Designing a minibinder for a schistosome actin depolymerizing factor-like protein

How do you hold on to a surface where greasy and polar groups sit side by side? This site, on an actin depolymerizing factor-like protein from Schistosomatidae, centers on a helix that displays methionine and leucine among arginine, lysine, threonine and serine, with the serine-rich start of the chain nearby. Covering nonpolar groups is generally favorable, but polar groups stripped of water need new partners.

The target sequence is: MSSGITPTDECEIHYNALKMNKVYRYILFTITGSKIDVMKKAKRDSSFQDFIDDLIQLKDSGCYAVIDYEGEGVKGSNLIFVSWVPDKATTRMKMLYASSREHLKARFQGLKGDLQADDISEVTESALASKAKEKSISY

The starting design, a helical minibinder of 75 residues, is: NLEKKIKDTQEELVDIVEFAKEKFKEVDEEIAKSKTKNKEEERRRIHEFLFRIFKKYYLKELKKLIKLIEKYLNQ

Folding the sequences together gives this model.
């Protein structure tokens, strides 16, 4: 709706595979032309450092990600949406990712949190845990 | 070098304006095709959202350009 850039069907297909079947640890998405497309599907045994290394490789461009956080301080699967828009990305790329994020998120049901980062120091396990907890309410 | 940085920043400012024009046109076309009941209010809301994003990045690049020009004139 907001930017004219449309997620491909692959985005929702692989997100649902992660959510329902736990086949990935995280997924990376990039804007290519007028589409948001799947760039990487990381195996379930991928580490948090593997995720960080991938974001560092994209320090000049950016991406979206969904990562399933299962670490300290939370219970079970926690799907966190990450918007990686690094400071070194071009201004055009920054605007593309800022204006398109809600269009992609609308395809994803069951997200527990949303992390926006422009510096890699903001992407930590404690940050993911914090975002997972923001929407948790005990009964 | 400073002259290249100034030229690159000027090009970024142009690119931001062209990007904004493209996105406003795309949004207007999407709204025209939609079955939304209150198209004018939806258009205004989305235009305000996009304008805030474009203004933020345009002002950031403009401030960068001003600093570069000041540095160039004082060298």
């Amino acid at each position: 709706m907001s930017s004219g850039i449309t997620p491909t069907d692959e985005c929702e297909i692989h997100y649902n595979a992660l959510k329902m079947n736990k086949v990935y640890r995280y997924i990376l998405f990039t804007i290519t032309g007028s589409k948001i497309d799947v760039m990487k599907k990381a195996k379930r045994d991928s580490s948090f450092q593997d995720f960080i290394d991938d974001l560092i490789q994209l320090k000049d461009s950016g991406c979206y990600a969904v990562i399933d956080y299962e670490g300290e301080g939370v219970k079970g699967s926690n799907l966190i949406f990450v918007s990686w828009v690094p400071d070194k990305a071009t201004t055009r790329m920054k605007m593309l990712y800022a204006s398109s994020r809600e269009h992609l998120k609308a395809r994803f049901q069951g997200l527990k949190g949303d992390l926006q980062a422009d510096d890699i120091s903001e992407v930590t396990e404690s940050a993911l845990a914090s975002k997972a907890k923001e929407k948790s309410i005990s009964y | 070098n400073l002259e290249k940085k100034i030229k690159d920043t000027q090009e970024e400012l142009v690119d931001i304006v062209e990007f904004a024009k493209e996105k406003f046109k795309e949004v207007d076309e999407e709204i025209a095709k939609s079955k939304t009941k209150n198209k004018e209010e939806e258009r205004r809301r989305i235009h305000e959202f996009l304008f805030r994003i474009f203004k933020k990045y345009y002002l950031k690049e403009l401030k960068k350009l001003i600093k570069l020009i000041e540095k160039y004139l004082n060298q």

All the structures and effects described here come from a computational prediction, and real binding may differ. Each variant adds a mutation to the current lead, the best design at that point, and is compared with it.

L50Y, in the binder's second helix, ranks about level with the starting design. Leu50 only grazes the target's Ser2 and Ser99. The larger tyrosine rests against Ser99, but the binder's Phe49 loses its contact with Ser2. Gain and loss may cancel, and the starting design remains the current lead.

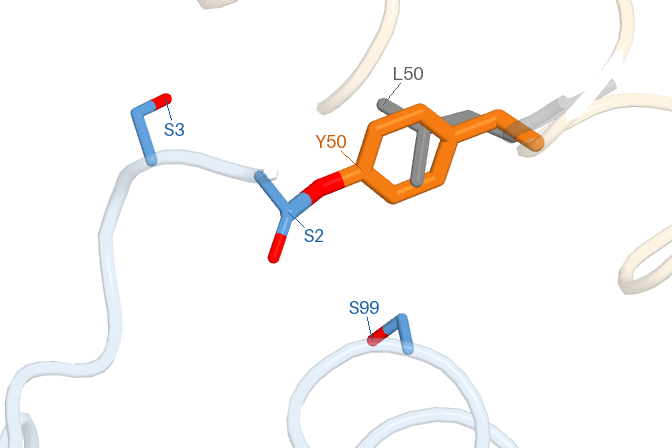
L50Y, with the old side chain in gray, the new one in orange, and target residues Ser2, Ser3 and Ser99 in blue. Here and below, any dashes link polar atoms that lie close in one sampled model; the text follows the consensus of the predictions, so the two can differ.

L50K, at the same position, comes out ahead in the prediction. Lysine lies against the target's Ser3 and hydrogen bonds to the backbone of Ser99. Elsewhere, the binder's Asp15 gains a salt bridge with target Arg92 and its Phe54 reaches Ser99, although Phe49 again leaves Ser2. A flexible chain with a charged tip may suit these polar surroundings better than leucine or a rigid tyrosine ring. L50K is carried forward.

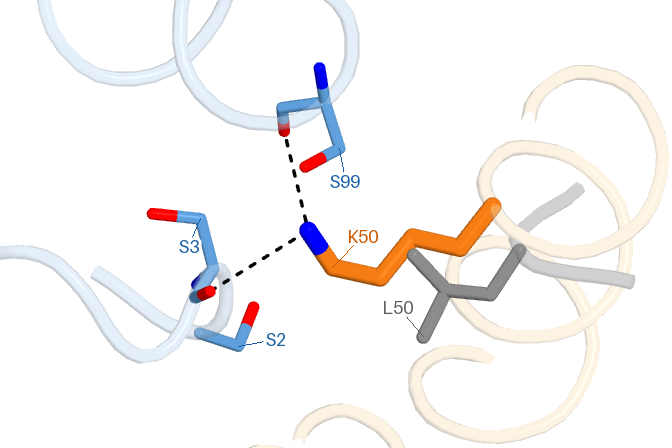
L50K beside the target's Ser2, Ser3 and Ser99.

K23I, in the first helix, ranks far worse. The binder's Lys23 hydrogen bonds to the backbone of target Ser3 in the starting design, but in the current lead it only brushes target Leu96. With isoleucine, the binder cannot be placed reliably on the target. So faint a contact does not explain so large an effect.

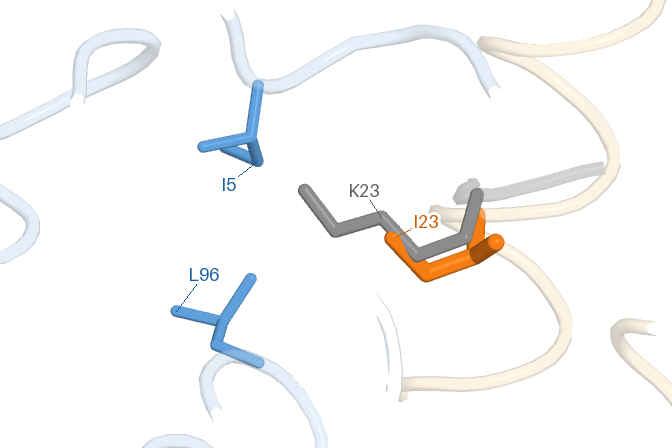
K23I with the target's Ile5 and Leu96.

E12Q, earlier in that helix, is predicted to improve binding. The binder's Glu12 hydrogen bonds to target Thr91, whereas glutamine hardly meets it, so the contacts offer no obvious reason. Possibly a neutral amide of the same length is easier than a charged carboxylate to shield partly from water. The current lead now carries L50K and E12Q.

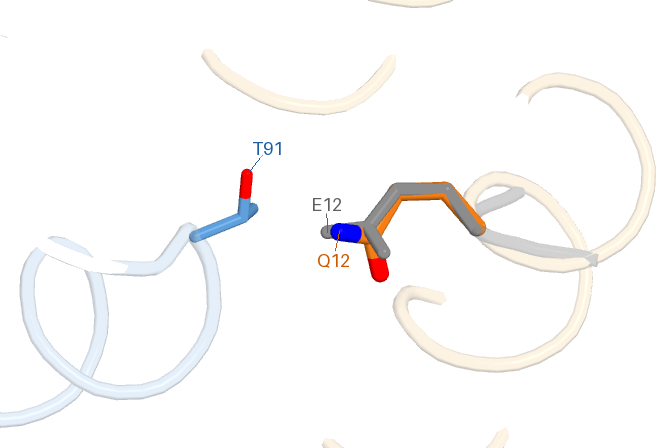
E12Q next to the target's Thr91.

Q12N shortens that side chain by one carbon and comes out far behind. Glutamine's light touch on Thr91 gives way to no lasting contact. The binder's Val27 also leaves target Ser3, and its Lys50 loses the hydrogen bond to Ser99. An amide alone is apparently not enough, and reach may matter too.

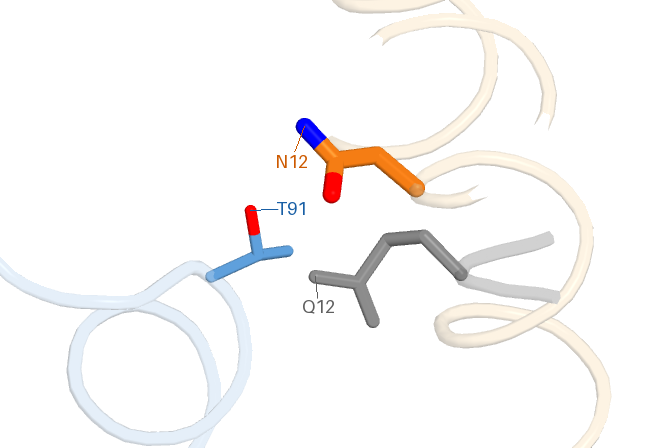
Q12N, shown with target Thr91.

With I16A, in the first helix, the design is expected to be a much stronger binder. Alanine sits against the target's Thr91 and Met95, just as isoleucine does, but the surrounding contacts change. The binder's Gln12 now meets target Thr90 and hydrogen bonds to the backbone of Thr91. Its Glu30 takes over from Val27 and Lys50 against target Ser3, and Lys50 gives up its bond to Ser99. A plausible reading is that the branched isoleucine props the helices apart, while a methyl group lets them settle into a better fit. I16A joins the current lead.

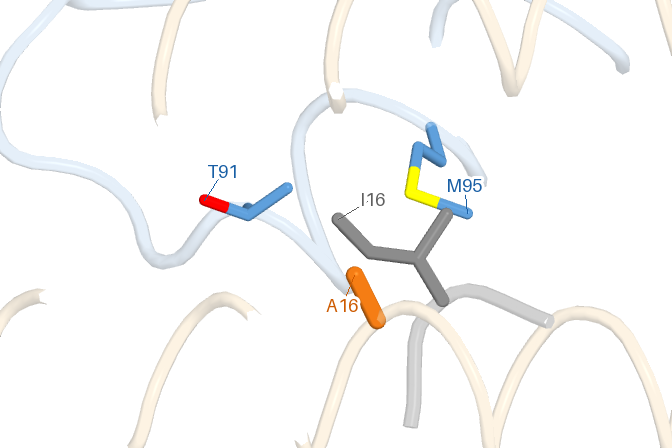
I16A facing the target's Thr91 and Met95.

F19Y, one helical turn along, ranks worse. The binder's Phe19 lies across the target's Arg92, Met95 and Leu96, and tyrosine loses Leu96. Its hydroxyl may be unwelcome on this largely nonpolar patch. Met95 also trades its contact with the binder's Ala16 for one with Ile53 on the binder's second helix, which suggests a shift in seating.

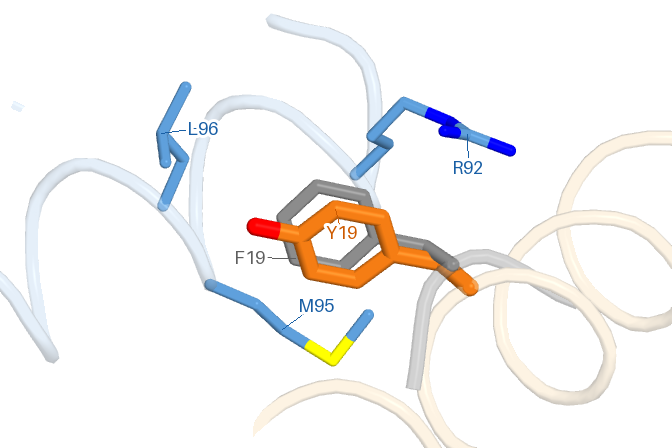
F19Y with the target's Arg92, Met95 and Leu96.

Next door, A20L is predicted to impair binding. The binder's Ala20 just skims target Met95, and leucine, despite its size, finds no stable contact with the target. Met95 again passes from Ala16 to Ile53. The added bulk seems to disturb the fit without filling any useful space.

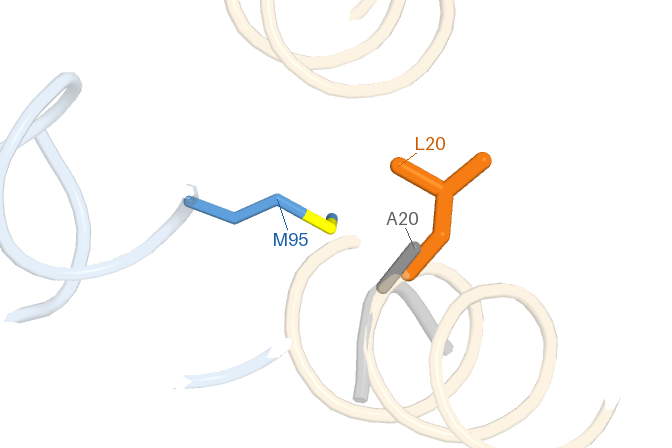
A20L near the target's Met95.

I46V, in the second helix, leaves the ranking essentially unchanged. The binder's Ile46 touches target Met1 in the starting design but has no persistent target contact in the current lead, and neither does valine. Trimming a carbon here plausibly matters little. The current lead keeps isoleucine.

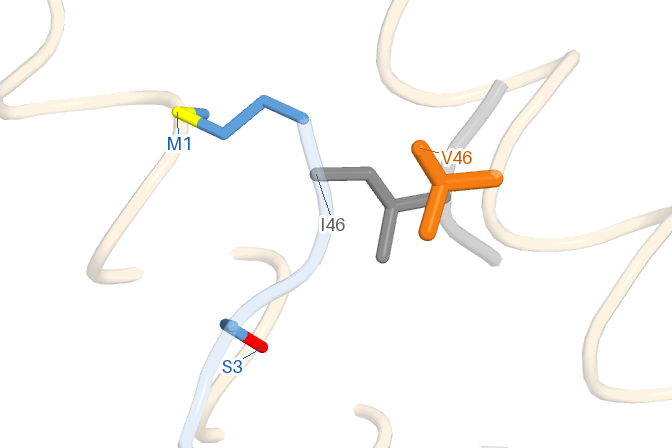
I46V with the target's Met1 and Ser3.

F49Y, a turn further on, comes out behind in the prediction. The binder's Phe49 only just reaches target Ser99, while tyrosine leans on target Met1. Along with that new contact, the binder's Glu30 stops resting on Ser3, and Met95 moves from Ala16 to Ile53. The local gain appears not to pay for the changes elsewhere.

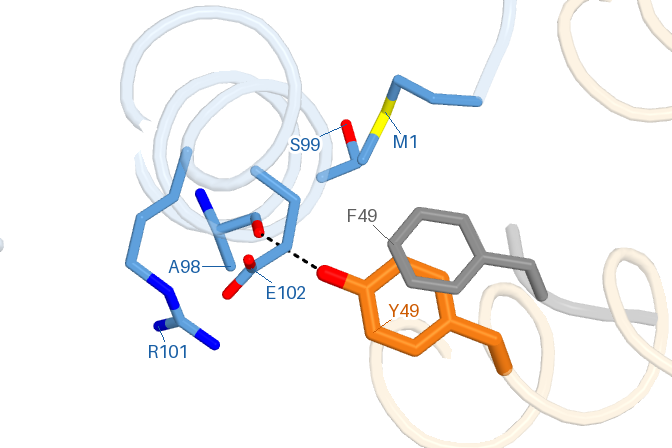
F49Y among the target's Met1, Ala98, Ser99, Arg101 and Glu102.

K60Y, later in the second helix, is expected to make a much weaker binder. The binder's Lys60 forms a salt bridge with target Asp118, and with tyrosine the prediction finds no trustworthy arrangement of the complex. A neutral ring cannot supply the positive charge, so the lost pairing is a likely cause.

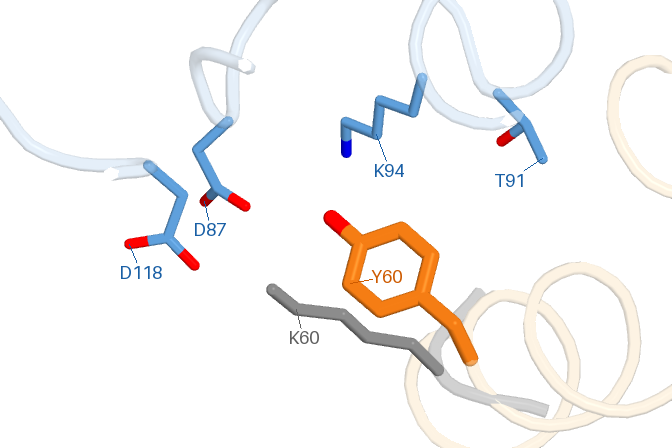
K60Y laid onto the earlier design's pose, with target Asp87, Thr91, Lys94 and Asp118.

F19Q, back in the first helix, ranks far worse. It removes the ring that covers the target's Arg92, Met95 and Leu96, and the binder's position becomes uncertain. Taken with F19Y, this suggests that the patch favors a broad, wholly nonpolar partner, able to lie against methionine, leucine and the carbon stem of arginine.

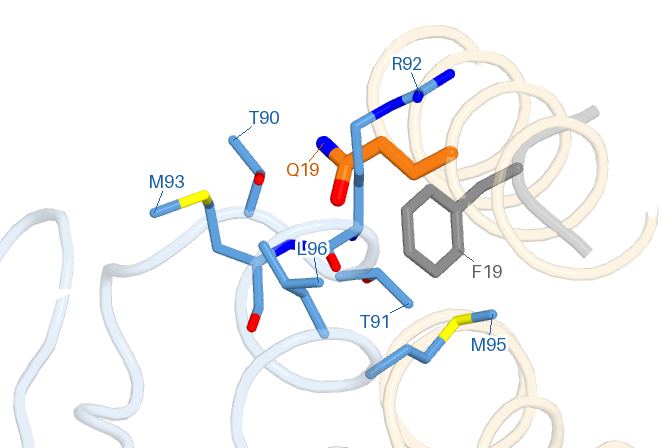
F19Q laid onto the earlier design's pose, with target residues including Arg92, Met95 and Leu96.

Q12S is predicted to impair binding severely. In the current lead, Gln12 rests on target Thr90 and bonds to the backbone of Thr91, while serine scarcely reaches Thr91. The binder's Glu30 also loses its packing against Ser3, and Met95 switches from Ala16 to Ile53. As with asparagine, the side chain is polar but probably too short.

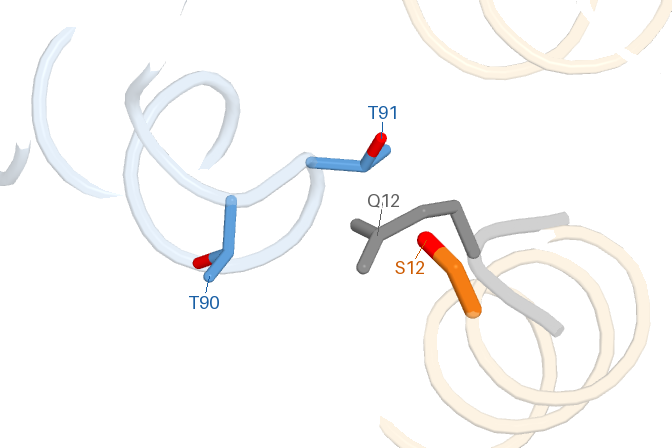
Q12S beside the target's Thr90 and Thr91.

E30W, far along the first helix, falls well behind the current lead, with a large drop in ranking. The binder's Glu30 nestles against the target's Ser2 and Ser3 and hydrogen bonds to the backbone of Ser3 and Gly4. Tryptophan exchanges all this for contact with Met1, and Met95 again swaps Ala16 for Ile53. A carboxylate readily accepts hydrogen bonds from backbone NH groups and an indole does not, which probably accounts for much of the loss.

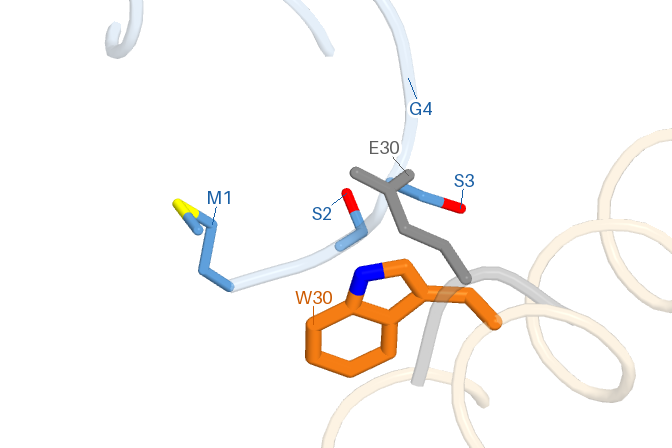
E30W with the target's Met1, Ser2, Ser3 and Gly4.

The variant with F54L, in the second helix, is expected to be a weaker binder. Leucine still contacts target Met95, as phenylalanine does. However, Met95 shifts from Ala16 to Ile53, and the binder's Glu30 no longer lies against Ser3. Both side chains are nonpolar, so the ring's size or flat shape may be what counts.

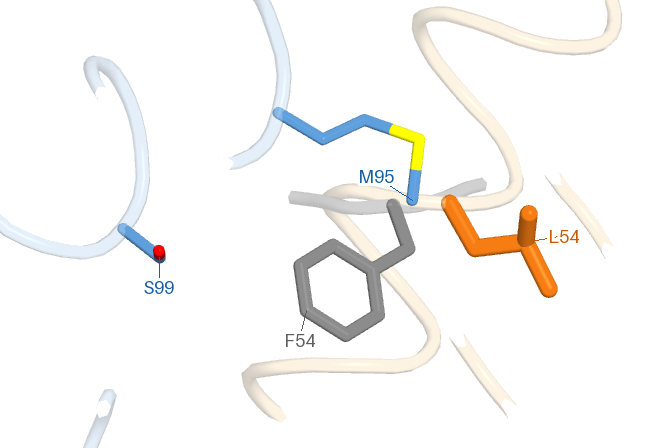
F54L near the target's Met95 and Ser99.

E30Q ranks worse. Glutamine has nearly the shape of glutamate, yet it loses the backbone bonds to the target's Ser3 and Gly4 and merely brushes Met1, with the same change of partners at Met95. This points to the carboxylate itself as the useful feature. The same exchange ranks better at binder position 12, so the value of a charge seems to depend on what it faces.

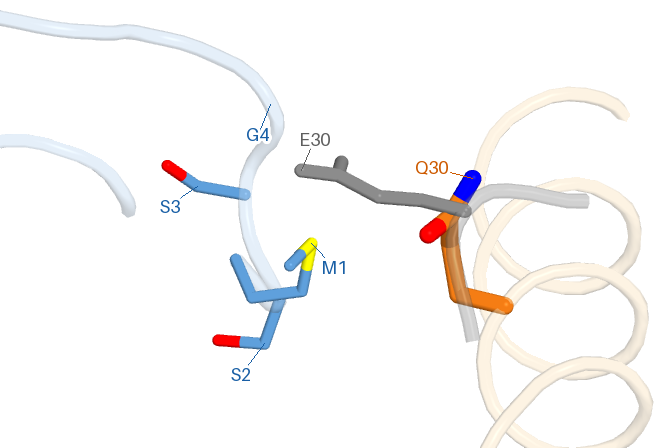
E30Q alongside target residues Met1 through Gly4.

A20S comes out far behind in the prediction. The binder's Ala20 has only a glancing contact with target Met95, yet serine leaves the complex without a dependable predicted arrangement. The contacts do not explain this. Since leucine also ranks worse, the position may need something both small and nonpolar, and serine is also less inclined than alanine to form a helix.

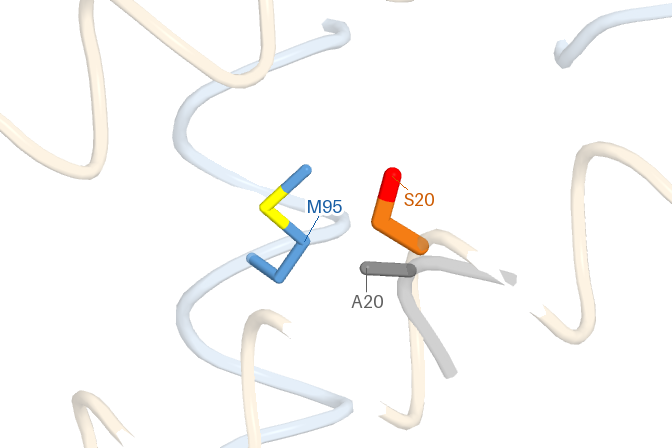
A20S with the target's Met95.

K55L, in the second helix, ranks much worse. Neither lysine nor leucine keeps up any contact with the target, though the binder's Glu30 loses its packing on Ser3 and Met95 passes from Ala16 to Ile53. The effect is presumably indirect, perhaps through the way the binder's own helices sit together.

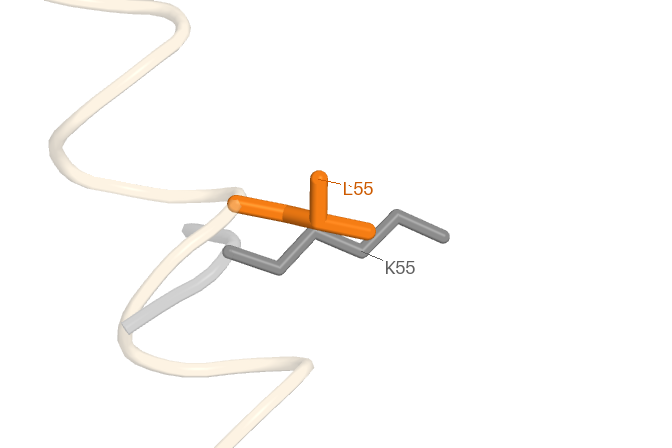
K55L, with no target residue close enough to be drawn.

A16W is predicted to impair binding greatly. The binder's Ala16 fits against the target's Thr91 and Met95, and with tryptophan there is no credible placement of the binder. Alanine thus ranks far above both isoleucine and tryptophan, consistent with there being little room at this spot.

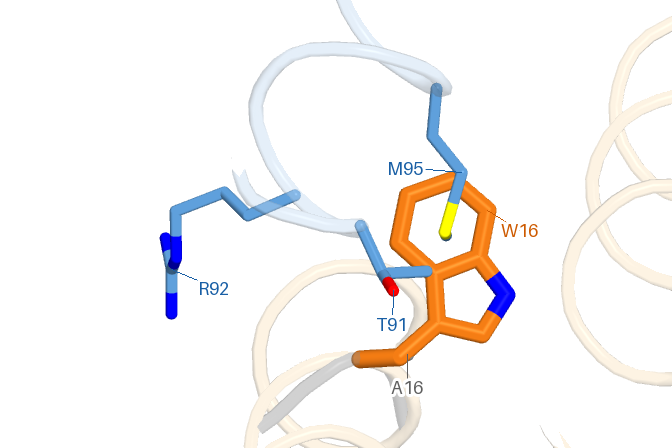
A16W laid onto the earlier design's pose, with target Thr91, Arg92 and Met95.

The best design overall carries E12Q, I16A and L50K. It ranks far better than the starting design, and its interface is predicted with confidence.

Its sequence is: NLEKKIKDTQEQLVDAVEFAKEKFKEVDEEIAKSKTKNKEEERRRIHEFKFRIFKKYYLKELKKLIKLIEKYLNQ

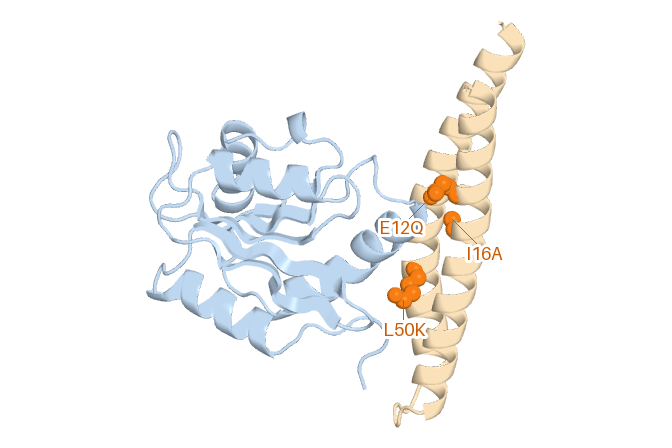
The whole final complex, with the target in pale blue, the binder in pale orange, and the side chains changed by E12Q, I16A and L50K as orange spheres.

For this target, the predictions favor a closely fitted nonpolar center around its Met95. On the binder, that means a small alanine at position 16, another just off the contact surface at 20, and phenylalanines at 19 and 54. The binder's Ile53 and Tyr57, which no variant tests, extend the cover over the target's Lys94, Ala98 and Ser99.

Around that center, they favor polar side chains with suitable reach and charge: glutamine at binder position 12 for the backbone of target Thr91, glutamate at 30 for the backbone of target Ser3 and Gly4, and lysine at 60 for target Asp118. The binder's Asp15 and Glu22 pair with target Arg92, and its Glu61 bonds to Thr91, though these too are untested. Lysine is also preferred at 50 when introduced, although it keeps no firm target contact in the final design.

The predictions argue against bulk at binder positions 16 and 20, added polarity at 19 and 20, a shorter side chain at 12, tyrosine at 49, leucine at 54, and loss of the charge at 30 or 60. They also disfavor the greasy replacements tried for the binder's Lys23 and Lys55, so a residue with little or no target contact is not necessarily free to change.